The target is the phosphocarrier protein HPr from Bacteroidota.

Target sequence: MISKDYVIYSAAGIHARPATALIKLAKTYQSVISLKKGDKTVRLNSMLNILAMATQAGDTLTVLVEGPDETEAAAAIDTFFTEQLKNL

Starting antibody Fv, numbered sequentially along each chain: VH: EVQLVESGGGLVQPGGSLRLSCAASGFSLSDYSIHWVRQAPGKGLEWVASINLIFGYTSYADSVKGRFTISADTSKNTAYLQMNSLRAEDTAVYYCARNIWPTSRWVHLNALAYWGQGTLVTVSS VL: DIQMTQSPSSLSASVGDRVTITCRASQSASYNSVAWYQQKPGKAPKLLIYSASYLQSGVPSRFSGSRSGTDFTLTISSLQPEDFATYYCQQAGYYSVLTFGQGTKVELK

In silico complex, binder last:
Amino acid sequence: MISKDYVIYSAAGIHARPATALIKLAKTYQSVISLKKGDKTVRLNSMLNILAMATQAGDTLTVLVEGPDETEAAAAIDTFFTEQLKNL
Amino acid sequence: EVQLVESGGGLVQPGGSLRLSCAASGFSLSDYSIHWVRQAPGKGLEWVASINLIFGYTSYADSVKGRFTISADTSKNTAYLQMNSLRAEDTAVYYCARNIWPTSRWVHLNALAYWGQGTLVTVSS
Amino acid sequence: DIQMTQSPSSLSASVGDRVTITCRASQSASYNSVAWYQQKPGKAPKLLIYSASYLQSGVPSRFSGSRSGTDFTLTISSLQPEDFATYYCQQAGYYSVLTFGQGTKVELK
């Protein structure tokens, strides 16, 4: 299991458009990918669960990845949070 | 403060059973993985079993597969190792350990940052 | 499954010596999943290094870790009296399958 923390700087947080992009990204990998904020942990397979986290600017998200292609999944997630999220 | 306290060790005959407990404090088991690691007298460390409550899986060393069962009770914040069909080679100090927490970079969480003091299991032949 | 071959099994050294301990993984790891531990007699292991090269909080800076392919190294730059102990490497595979090296005992010369 590998993990990284991300601070969310997007003023809209993780709304429907970024949540849709994360779900599409997760479907391309065999690894299971989850988001954690505080005591809430959700898999990247449910729009409702992702939105229910109510992520806001300034929040820290922990991304957790487990599986045989976790390194490739981690690289894609890193690109999403550092480069793509700001455009969504 | 993070603490892990093992209990349930003792003397048992071959073919017998024991249940070890790992009582956790200072953190919630549901947010981590718990690992059992054993050390036979004068020998090295040997991984036994893991439970990951984040992803909901268990894993076992080949030497104990089918005989040992790891579990957790989150309401008691306690992990367990049920040991059945015990053999002389199962004689060891049994440690429970918790994984490391994430940082600002990608890390493997299966480095063991916190350890209990161990509980001795002796299987007399 | 990944096997960890740790060397040497023991060494004798003096205070102030540079000490190097090596672990070789039987397969190329897809990620830096190696940790290093120190253990003193009658005590639980203590984490020194995680992810091959990151120093655990509260561990002295004389400890360092490095990787070259499947070879992982723990270095103590200047051995102190409290560093006489047994050292273990540990690899983590997928789904929390862990493997320890056989250990290296560091003794006073």
């Amino acid at each position: 299991m590998i993990s990284k923390d991300y601070v969310i700087y997007s003023a809209a947080g993780i709304h429907a458009r970024p949540a849709t992009a994360l779900i599409k990204l997760a479907k391309t990998y065999q690894s299971v990918i989850s988001l954690k904020k505080g005591d809430k942990t959700v898999r990247l397979n449910s729009m409702l669960n992702i939105l229910a986290m109510a992520t806001q600017a300034g929040d820290t998200l922990t991304v957790l990845v487990e599986g045989p292609d976790e390194t490739e999944a981690a690289a894609a997630i890193d690109t999403f949070f550092t480069e793509q999220l700001k455009n969504l | 403060e993070v603490q892990l306290v093992e209990s349930g060790g003792g003397l048992v005959q071959p073919g017998g059973s024991l249940r070890l407990s790992c009582a956790a404090s200072g953190f919630s088991l549901s947010d981590y993985s718990i690992h059992w690691v054993r050390q036979a007298p004068g020998k090295g460390l040997e991984w036994v079993a893991s439970i990951n409550l984040i992803f909901g899986y268990t894993s076992y060393a080949d030497s104990v597969k089918g005989r040992f069962t790891i579990s957790a009770d989150t309401s008691k914040n306690t992990a367990y190792l049920q040991m059945n069909s015990l053999r002389a080679e199962d004689t060891a100090v049994y440690y429970c350990a918790r994984n490391i927490w994430p940082t600002s970079r990608w890390v493997h969480l299966n480095a063991l940052a916190y350890w209990g003091q161990g509980t001795l299991v002796t299987v007399s032949s | 499954d990944i096997q960890m071959t740790q060397s040497p099994s023991s060494l004798s050294a003096s205070v102030g010596d540079r000490v190097t301990i090596t672990c070789r993984a039987s397969q190329s790891a897809s990620y830096n999943s190696v940790a290093w531990y120190q253990q003193k007699p009658g005590k639980a292991p203590k984490l020194l290094i995680y992810s091959a090269s990151y120093l655990q909080s509260g561990v002295p800076s004389r400890f360092s870790g490095s990787r070259s392919g499947t070879d992982f190294t723990l270095t103590i730059s200047s051995l102190q009296p409290e560093d006489f102990a047994t050292y273990y490497c540990q690899q983590a595979g997928y789904y929390s399958v862990l493997t320890f090296g056989q250990g290296t005992k560091v003794e006073l010369k």

All structures and effects on binding here are computational predictions, not measurements.

## Design 1

Heavy Asp31Glu + heavy Phe55Gln + light Tyr94Leu altered three contact sites. Asp31 had formed a salt bridge with target Lys36, Phe55 had packed against target Met1, Val32 and Leu64 through Glu66, and Tyr94 had covered target Gly67, Pro68 and Glu70. The predicted hold was far looser than that of the starting design, which remained the current lead. No reliable pose emerged. Losing the ring over a largely hydrophobic patch may have hurt, but no substitution was isolated.

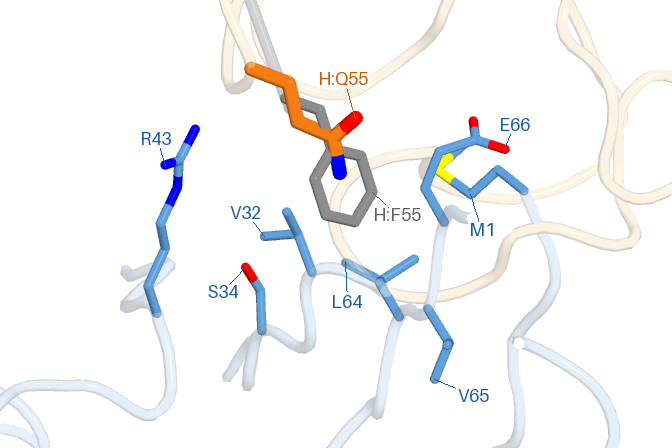
Heavy Phe55Gln on the lead's pose near target Met1, Val32 and Leu64, with the old side chain gray, the new one orange and target residues blue. Here and below, any dashes link polar atoms that lie close in one sampled model; the discussion ignores those that don't recur across predictions.

## Design 2

Heavy Ser104Pro changed a CDR-H3 residue that only grazed target Lys4 and Asp5. Engineered into the current lead, it greatly loosened predicted binding and was dropped. The complex could not be modelled with confidence, which such marginal contacts do not explain.

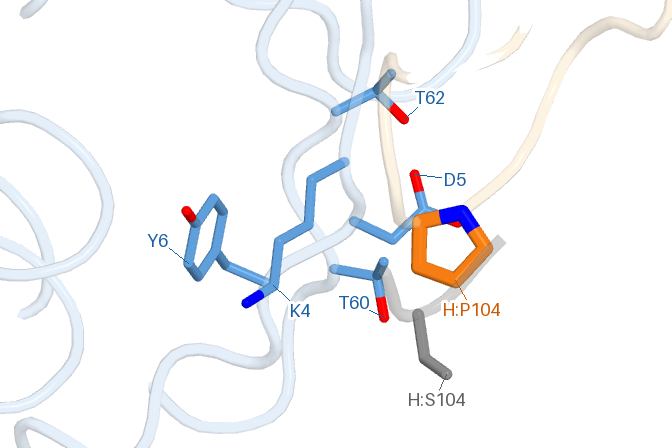
Heavy Ser104Pro on the lead's pose near target Lys4 and Asp5.

## Design 3

Heavy Asn52Leu replaced a CDR-H2 residue in faint contact with target Met1 and Glu66. It was computed to reduce affinity sharply and was not kept. No dependable pose was found; a hydrophobic side chain may be poorly suited beside the glutamate.

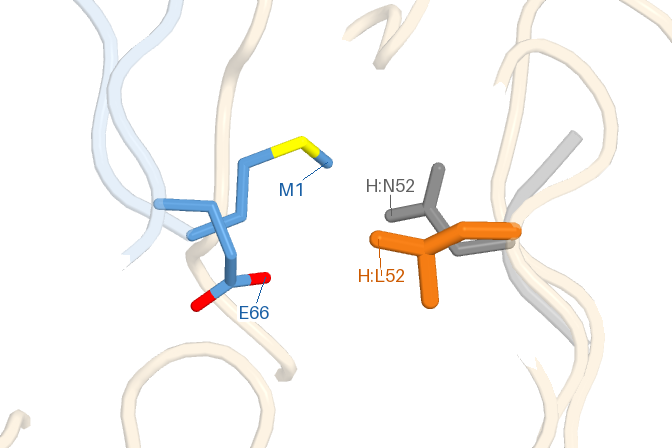
Heavy Asn52Leu on the lead's pose near target Met1 and Glu66.

## Design 4

The substitutions were heavy Tyr57Lys + heavy Asn110Val + light Tyr94Glu. Tyr57 had hydrogen-bonded to target Glu66, Asn110 had brushed target Met1, and Tyr94 had hydrogen-bonded to the backbone of target Pro68. Set against the current lead, predicted binding was far inferior, and the lead stood. The pose was unresolved. Possible causes include the lost Tyr57 bond and a new negative charge near target Glu66 and Glu70.

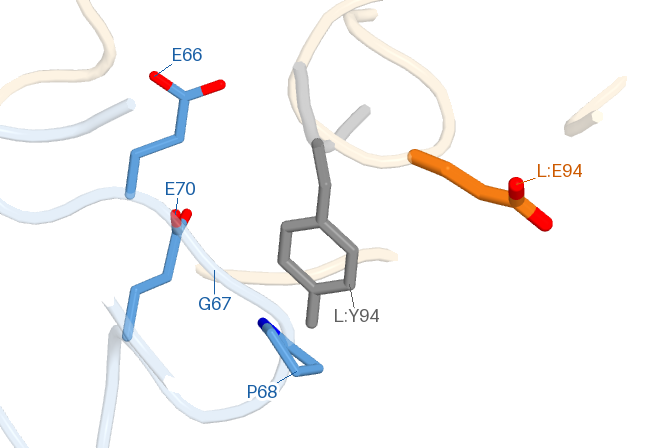
Light Tyr94Glu with target Glu66, Gly67, Pro68 and Glu70.

## Design 5

Heavy Asp31Glu + heavy Val107Phe lengthened the partner of target Lys36 and enlarged a residue paired, backbone to backbone, with target Ser3. After these changes the antibody likely bound much more loosely, so neither was retained. There was no trustworthy pose. The longer acid could have misaligned the salt bridge, or the bulky ring could have disturbed the pairing.

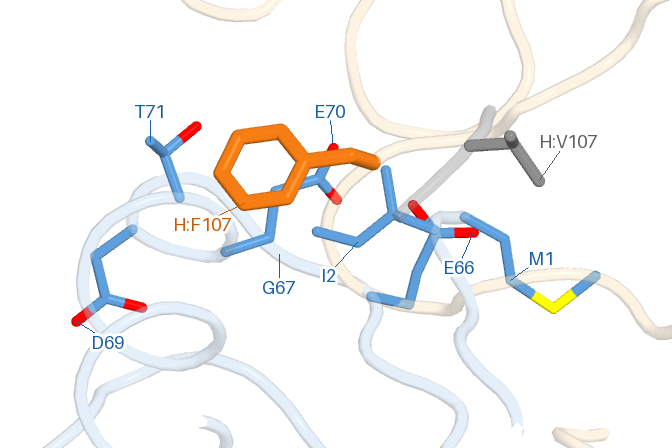
Heavy Val107Phe on the lead's pose near target Met1, Ile2 and Thr71.

## Design 6

Heavy Asn99Thr altered a residue at the base of CDR-H3 that scarcely reached target Met1. Judged against the current lead, the modelled hold was much looser, and Asn99 stayed. No firm placement was obtained. The contacts offer little explanation, though the asparagine may support the loop's shape.

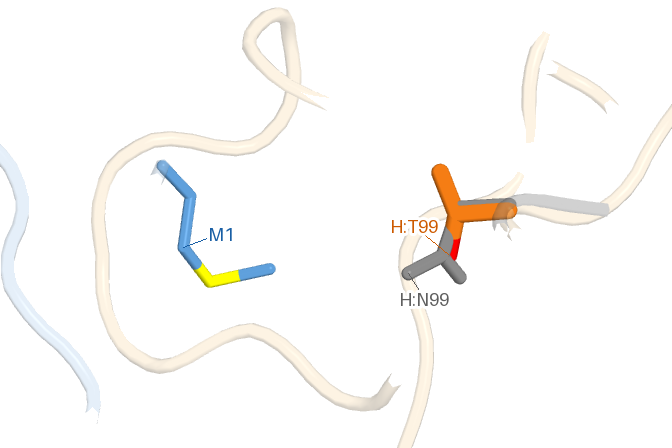
Heavy Asn99Thr on the lead's pose near target Met1.

## Design 7

This design combined heavy Phe55Arg + heavy Pro102Lys + light Tyr94Asn. Phe55 had occupied the patch around target Val32 and Leu64, Pro102 had rested on target Ser3 and Thr62, and Tyr94 had lain over target Gly67 and Pro68. Together they greatly loosened predicted binding and were discarded. The pose was uncertain. Replacing three rings with polar or charged groups plausibly cost packing, though individual effects were not separable.

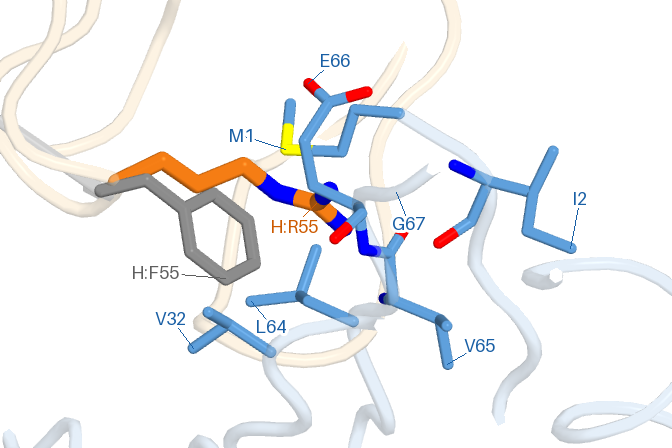
Heavy Phe55Arg on the lead's pose near target Met1, Val32, Leu64 and Glu66.

## Design 8

The substitutions were heavy Ile54Leu + heavy His108Asn + light Tyr94Leu. Ile54 had touched target Met1 and Leu64, His108 target Ile2, and Tyr94 target Gly67, Pro68 and Glu70. The combination was computed to enhance affinity greatly and became the current lead.

Leu54 kept Leu64 and exchanged Met1 for target Thr41, while Asn108 still met Ile2. Leu94 kept Gly67 and Pro68 but gave up Glu70 and the hydrogen bond to Pro68, which was evidently dispensable here. Smaller side chains at 108 and 94 may have fitted more easily, but none of the three could be credited alone.

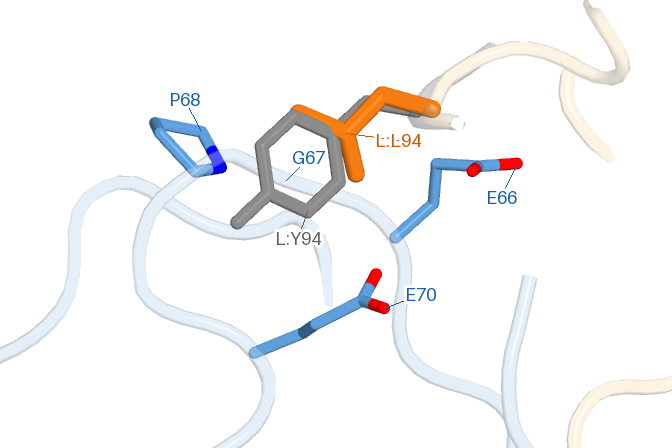
Light Tyr94Leu with target Glu66, Gly67, Pro68 and Glu70.

## Design 9

Heavy Ser104Pro was tried on the new lead, where the serine again only skimmed target Lys4 and Asp5. Predicted binding was superior, and this design became the current lead. The proline's contacts were just as faint. It may have stiffened CDR-H3 in a useful shape, but given design 2, any such benefit depended on the surrounding sequence.

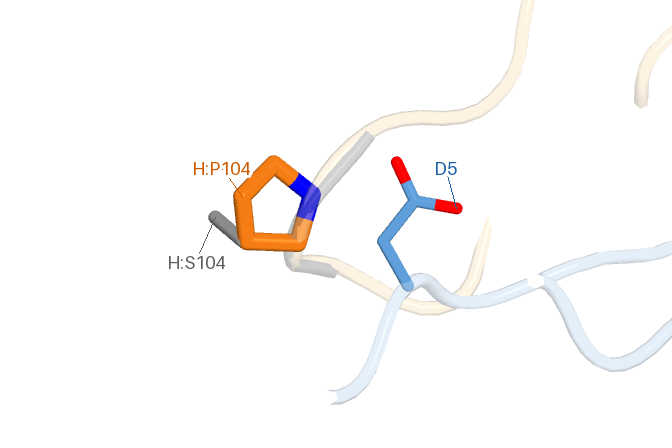
Heavy Ser104Pro beside target Asp5.

## Design 10

Heavy Tyr57Met + light Tyr31Met replaced two tyrosines, the first hydrogen-bonded to target Glu66 and the second packed against target Ile2 and Thr71. Afterward the antibody likely bound far more loosely, and both tyrosines stayed. No convincing pose remained. Methionine offers neither a hydroxyl nor a flat ring, so either site could have suffered.

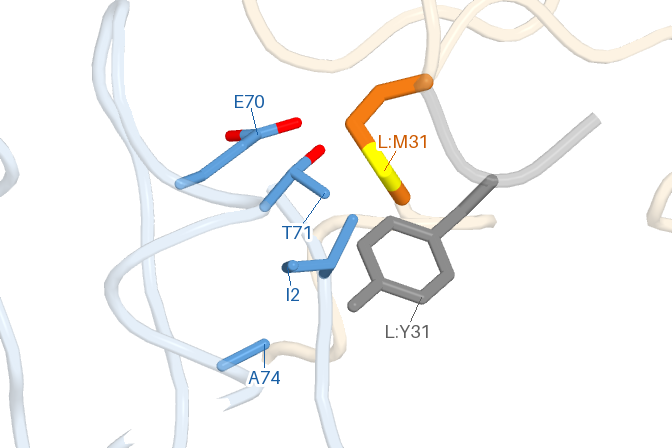
Light Tyr31Met on the lead's pose near target Ile2, Thr71 and Ala74.

## Design 11

Light Ser96Gly removed a CDR-L3 side chain at the fringe of target Glu66. The predicted hold was neither firmer nor looser, and the current lead was unchanged. Glycine made no persistent target contact, suggesting that the serine had contributed little.

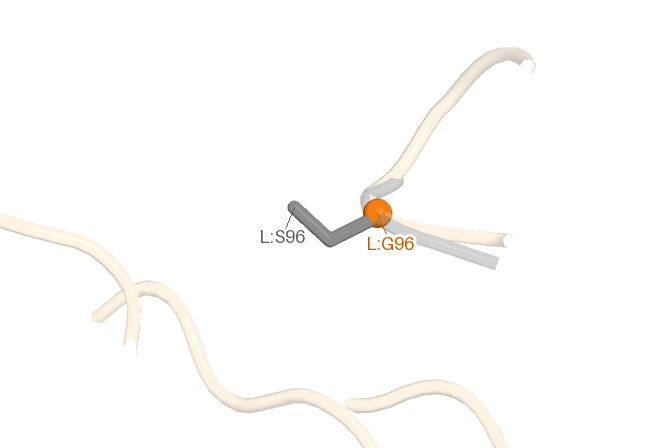
Light Ser96Gly, with no target residue close enough to be drawn.

## Design 12

Heavy Leu54Ile restored the starting residue where leucine had packed against target Thr41. It preserved predicted binding and was not adopted. Ile54 touched target Met1 instead, and heavy Phe55 gained contact with target Ser34. Either aliphatic shape seemed to serve, hinting that the gain in design 8 owed more to its other substitutions.

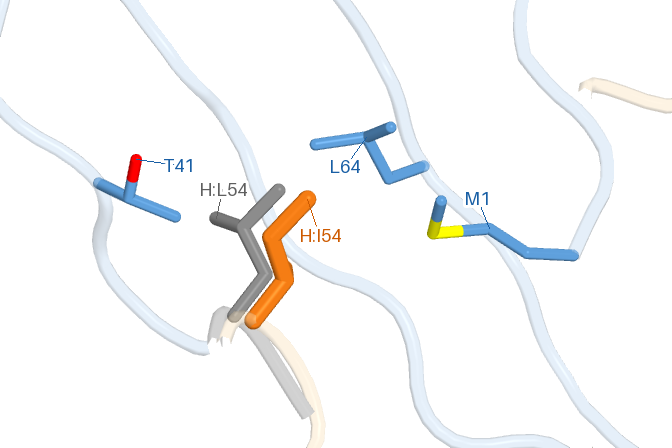
Heavy Leu54Ile with target Met1, Thr41 and Leu64.

## Design 13

The substitutions were heavy Phe55Tyr + light Val97Ile. Phe55 had packed against target Met1, Val32 and Leu64 through Glu66, whereas Val97 had no lasting target contact. The pair was computed to enhance affinity and became the current lead.

Tyr55 kept most of that packing, trading target Val65 for Ser34. It also hydrogen-bonded to target Ser34 and to the backbone at Val32, Ser34 and Leu64. Ile97 stayed clear of the target. A ring that covers the patch while its hydroxyl reaches polar strand atoms was the likelier cause, although Tyr55 was not tested alone.

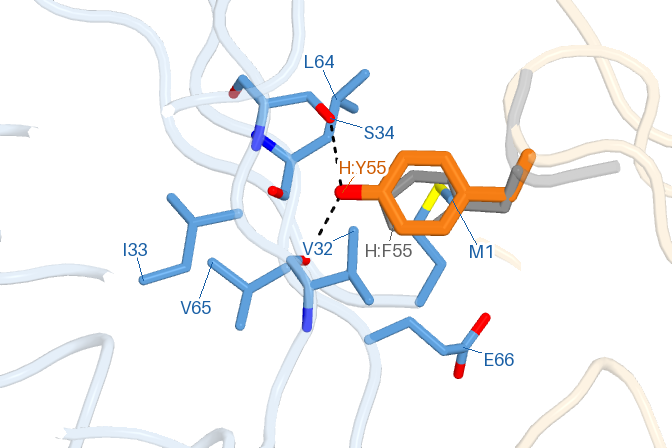
Heavy Phe55Tyr with target Met1, Val32, Ser34, Leu64 and Glu66.

## Design 14

Heavy Arg105Lys changed a CDR-H3 residue that lightly brushed target Ser3 and Lys4. Set against the current lead, predicted binding was indistinguishable, and arginine stayed. Lysine kept the charge and the same slight contacts, which probably explains the tolerance.

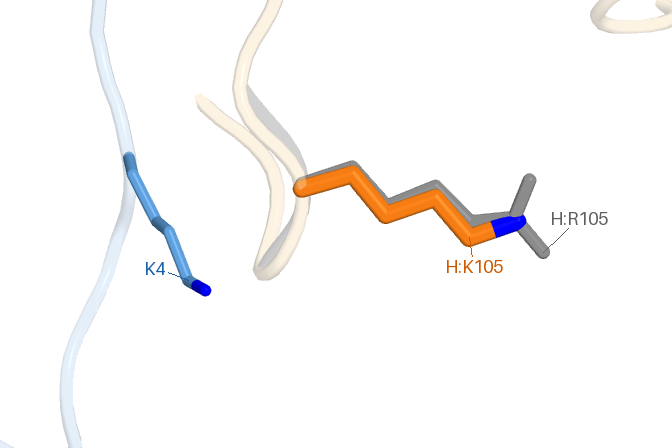
Heavy Arg105Lys beside target Lys4.

## Design 15

This design combined heavy Tyr57Asp + heavy Trp101Leu + light Tyr95Ile. Both tyrosines had packed against and hydrogen-bonded to target Glu66, Tyr95 through its backbone, while Trp101 had no stable target contact in the current lead. After the changes, the antibody likely bound far more loosely, and they were rejected. The pose could not be established. Removing both rings from Glu66 and placing an acid beside it was a plausible, unisolated cause.

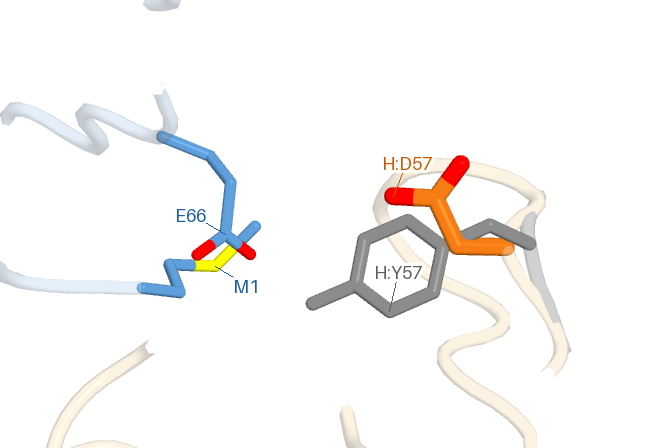
Heavy Tyr57Asp on the lead's pose near target Met1 and Glu66.

## Design 16

Heavy Asp31Pro replaced the CDR-H1 residue that formed a salt bridge with target Lys36 while sitting close to the like charge of target Asp39. The predicted hold was far looser, and the current lead stood.

Pro31 still packed against Lys36, now joined by heavy Trp101, but the salt bridge was gone, and heavy Leu54 and Tyr55 both lost target Leu64. These losses apparently outweighed any relief from repulsion by Asp39.

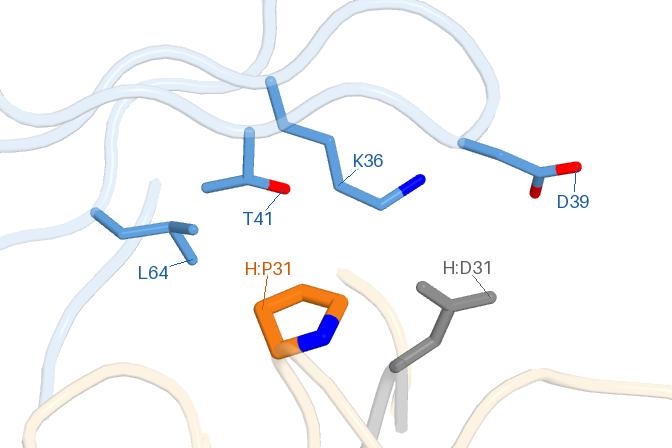
Heavy Asp31Pro with target Lys36, Asp39, Thr41 and Leu64.

## What this target wants

Design 13 was the best overall, with a confidently modelled interface and far better predicted binding than the start. It carried heavy Ile54Leu + Phe55Tyr + Ser104Pro + His108Asn and light Tyr94Leu + Val97Ile.

Final sequence: VH: EVQLVESGGGLVQPGGSLRLSCAASGFSLSDYSIHWVRQAPGKGLEWVASINLLYGYTSYADSVKGRFTISADTSKNTAYLQMNSLRAEDTAVYYCARNIWPTPRWVNLNALAYWGQGTLVTVSS VL: DIQMTQSPSSLSASVGDRVTITCRASQSASYNSVAWYQQKPGKAPKLLIYSASYLQSGVPSRFSGSRSGTDFTLTISSLQPEDFATYYCQQAGLYSILTFGQGTKVELK

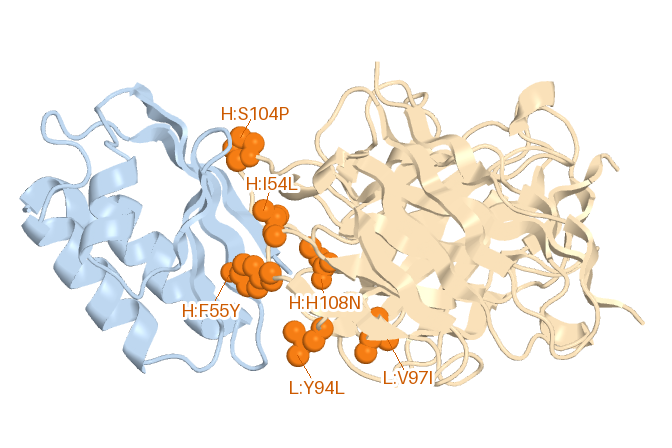
The final complex, with the target pale blue, the antibody pale orange and side chains that differ from the start as orange spheres.

The predictions favor a CDR-H3 that follows the target's N-terminal strand, with heavy Thr103, Val107 and Leu109 making backbone hydrogen bonds to target Asp5, Ser3 and Met1. Heavy Trp106, never varied, supplied a large hydrophobic surface against target Ile2, Val63, Val65, Ala74 and Ile77. Proline at heavy 104 helped only after the substitutions of design 8.

Around target Val32, Ser34 and Leu64, they favor an aromatic residue at heavy 55, probably tyrosine, beside leucine or isoleucine at heavy 54. They also favor aspartate at heavy 31 for target Lys36. The best design kept heavy Tyr57 and light Tyr95 on target Glu66 and light Tyr31 on target Ile2, although these were only ever replaced in combinations. Leucine sufficed at light 94, over target Gly67, and light 96 and heavy 105 tolerated the modest changes tried.

The predictions argue against proline at heavy 31 and, more tentatively, against stripping the contacting rings from heavy 55 and 57 or placing acids near target Glu66. Sparse contact did not make a position safe to change: heavy Asn52Leu and Asn99Thr each sharply weakened predicted binding in the starting design.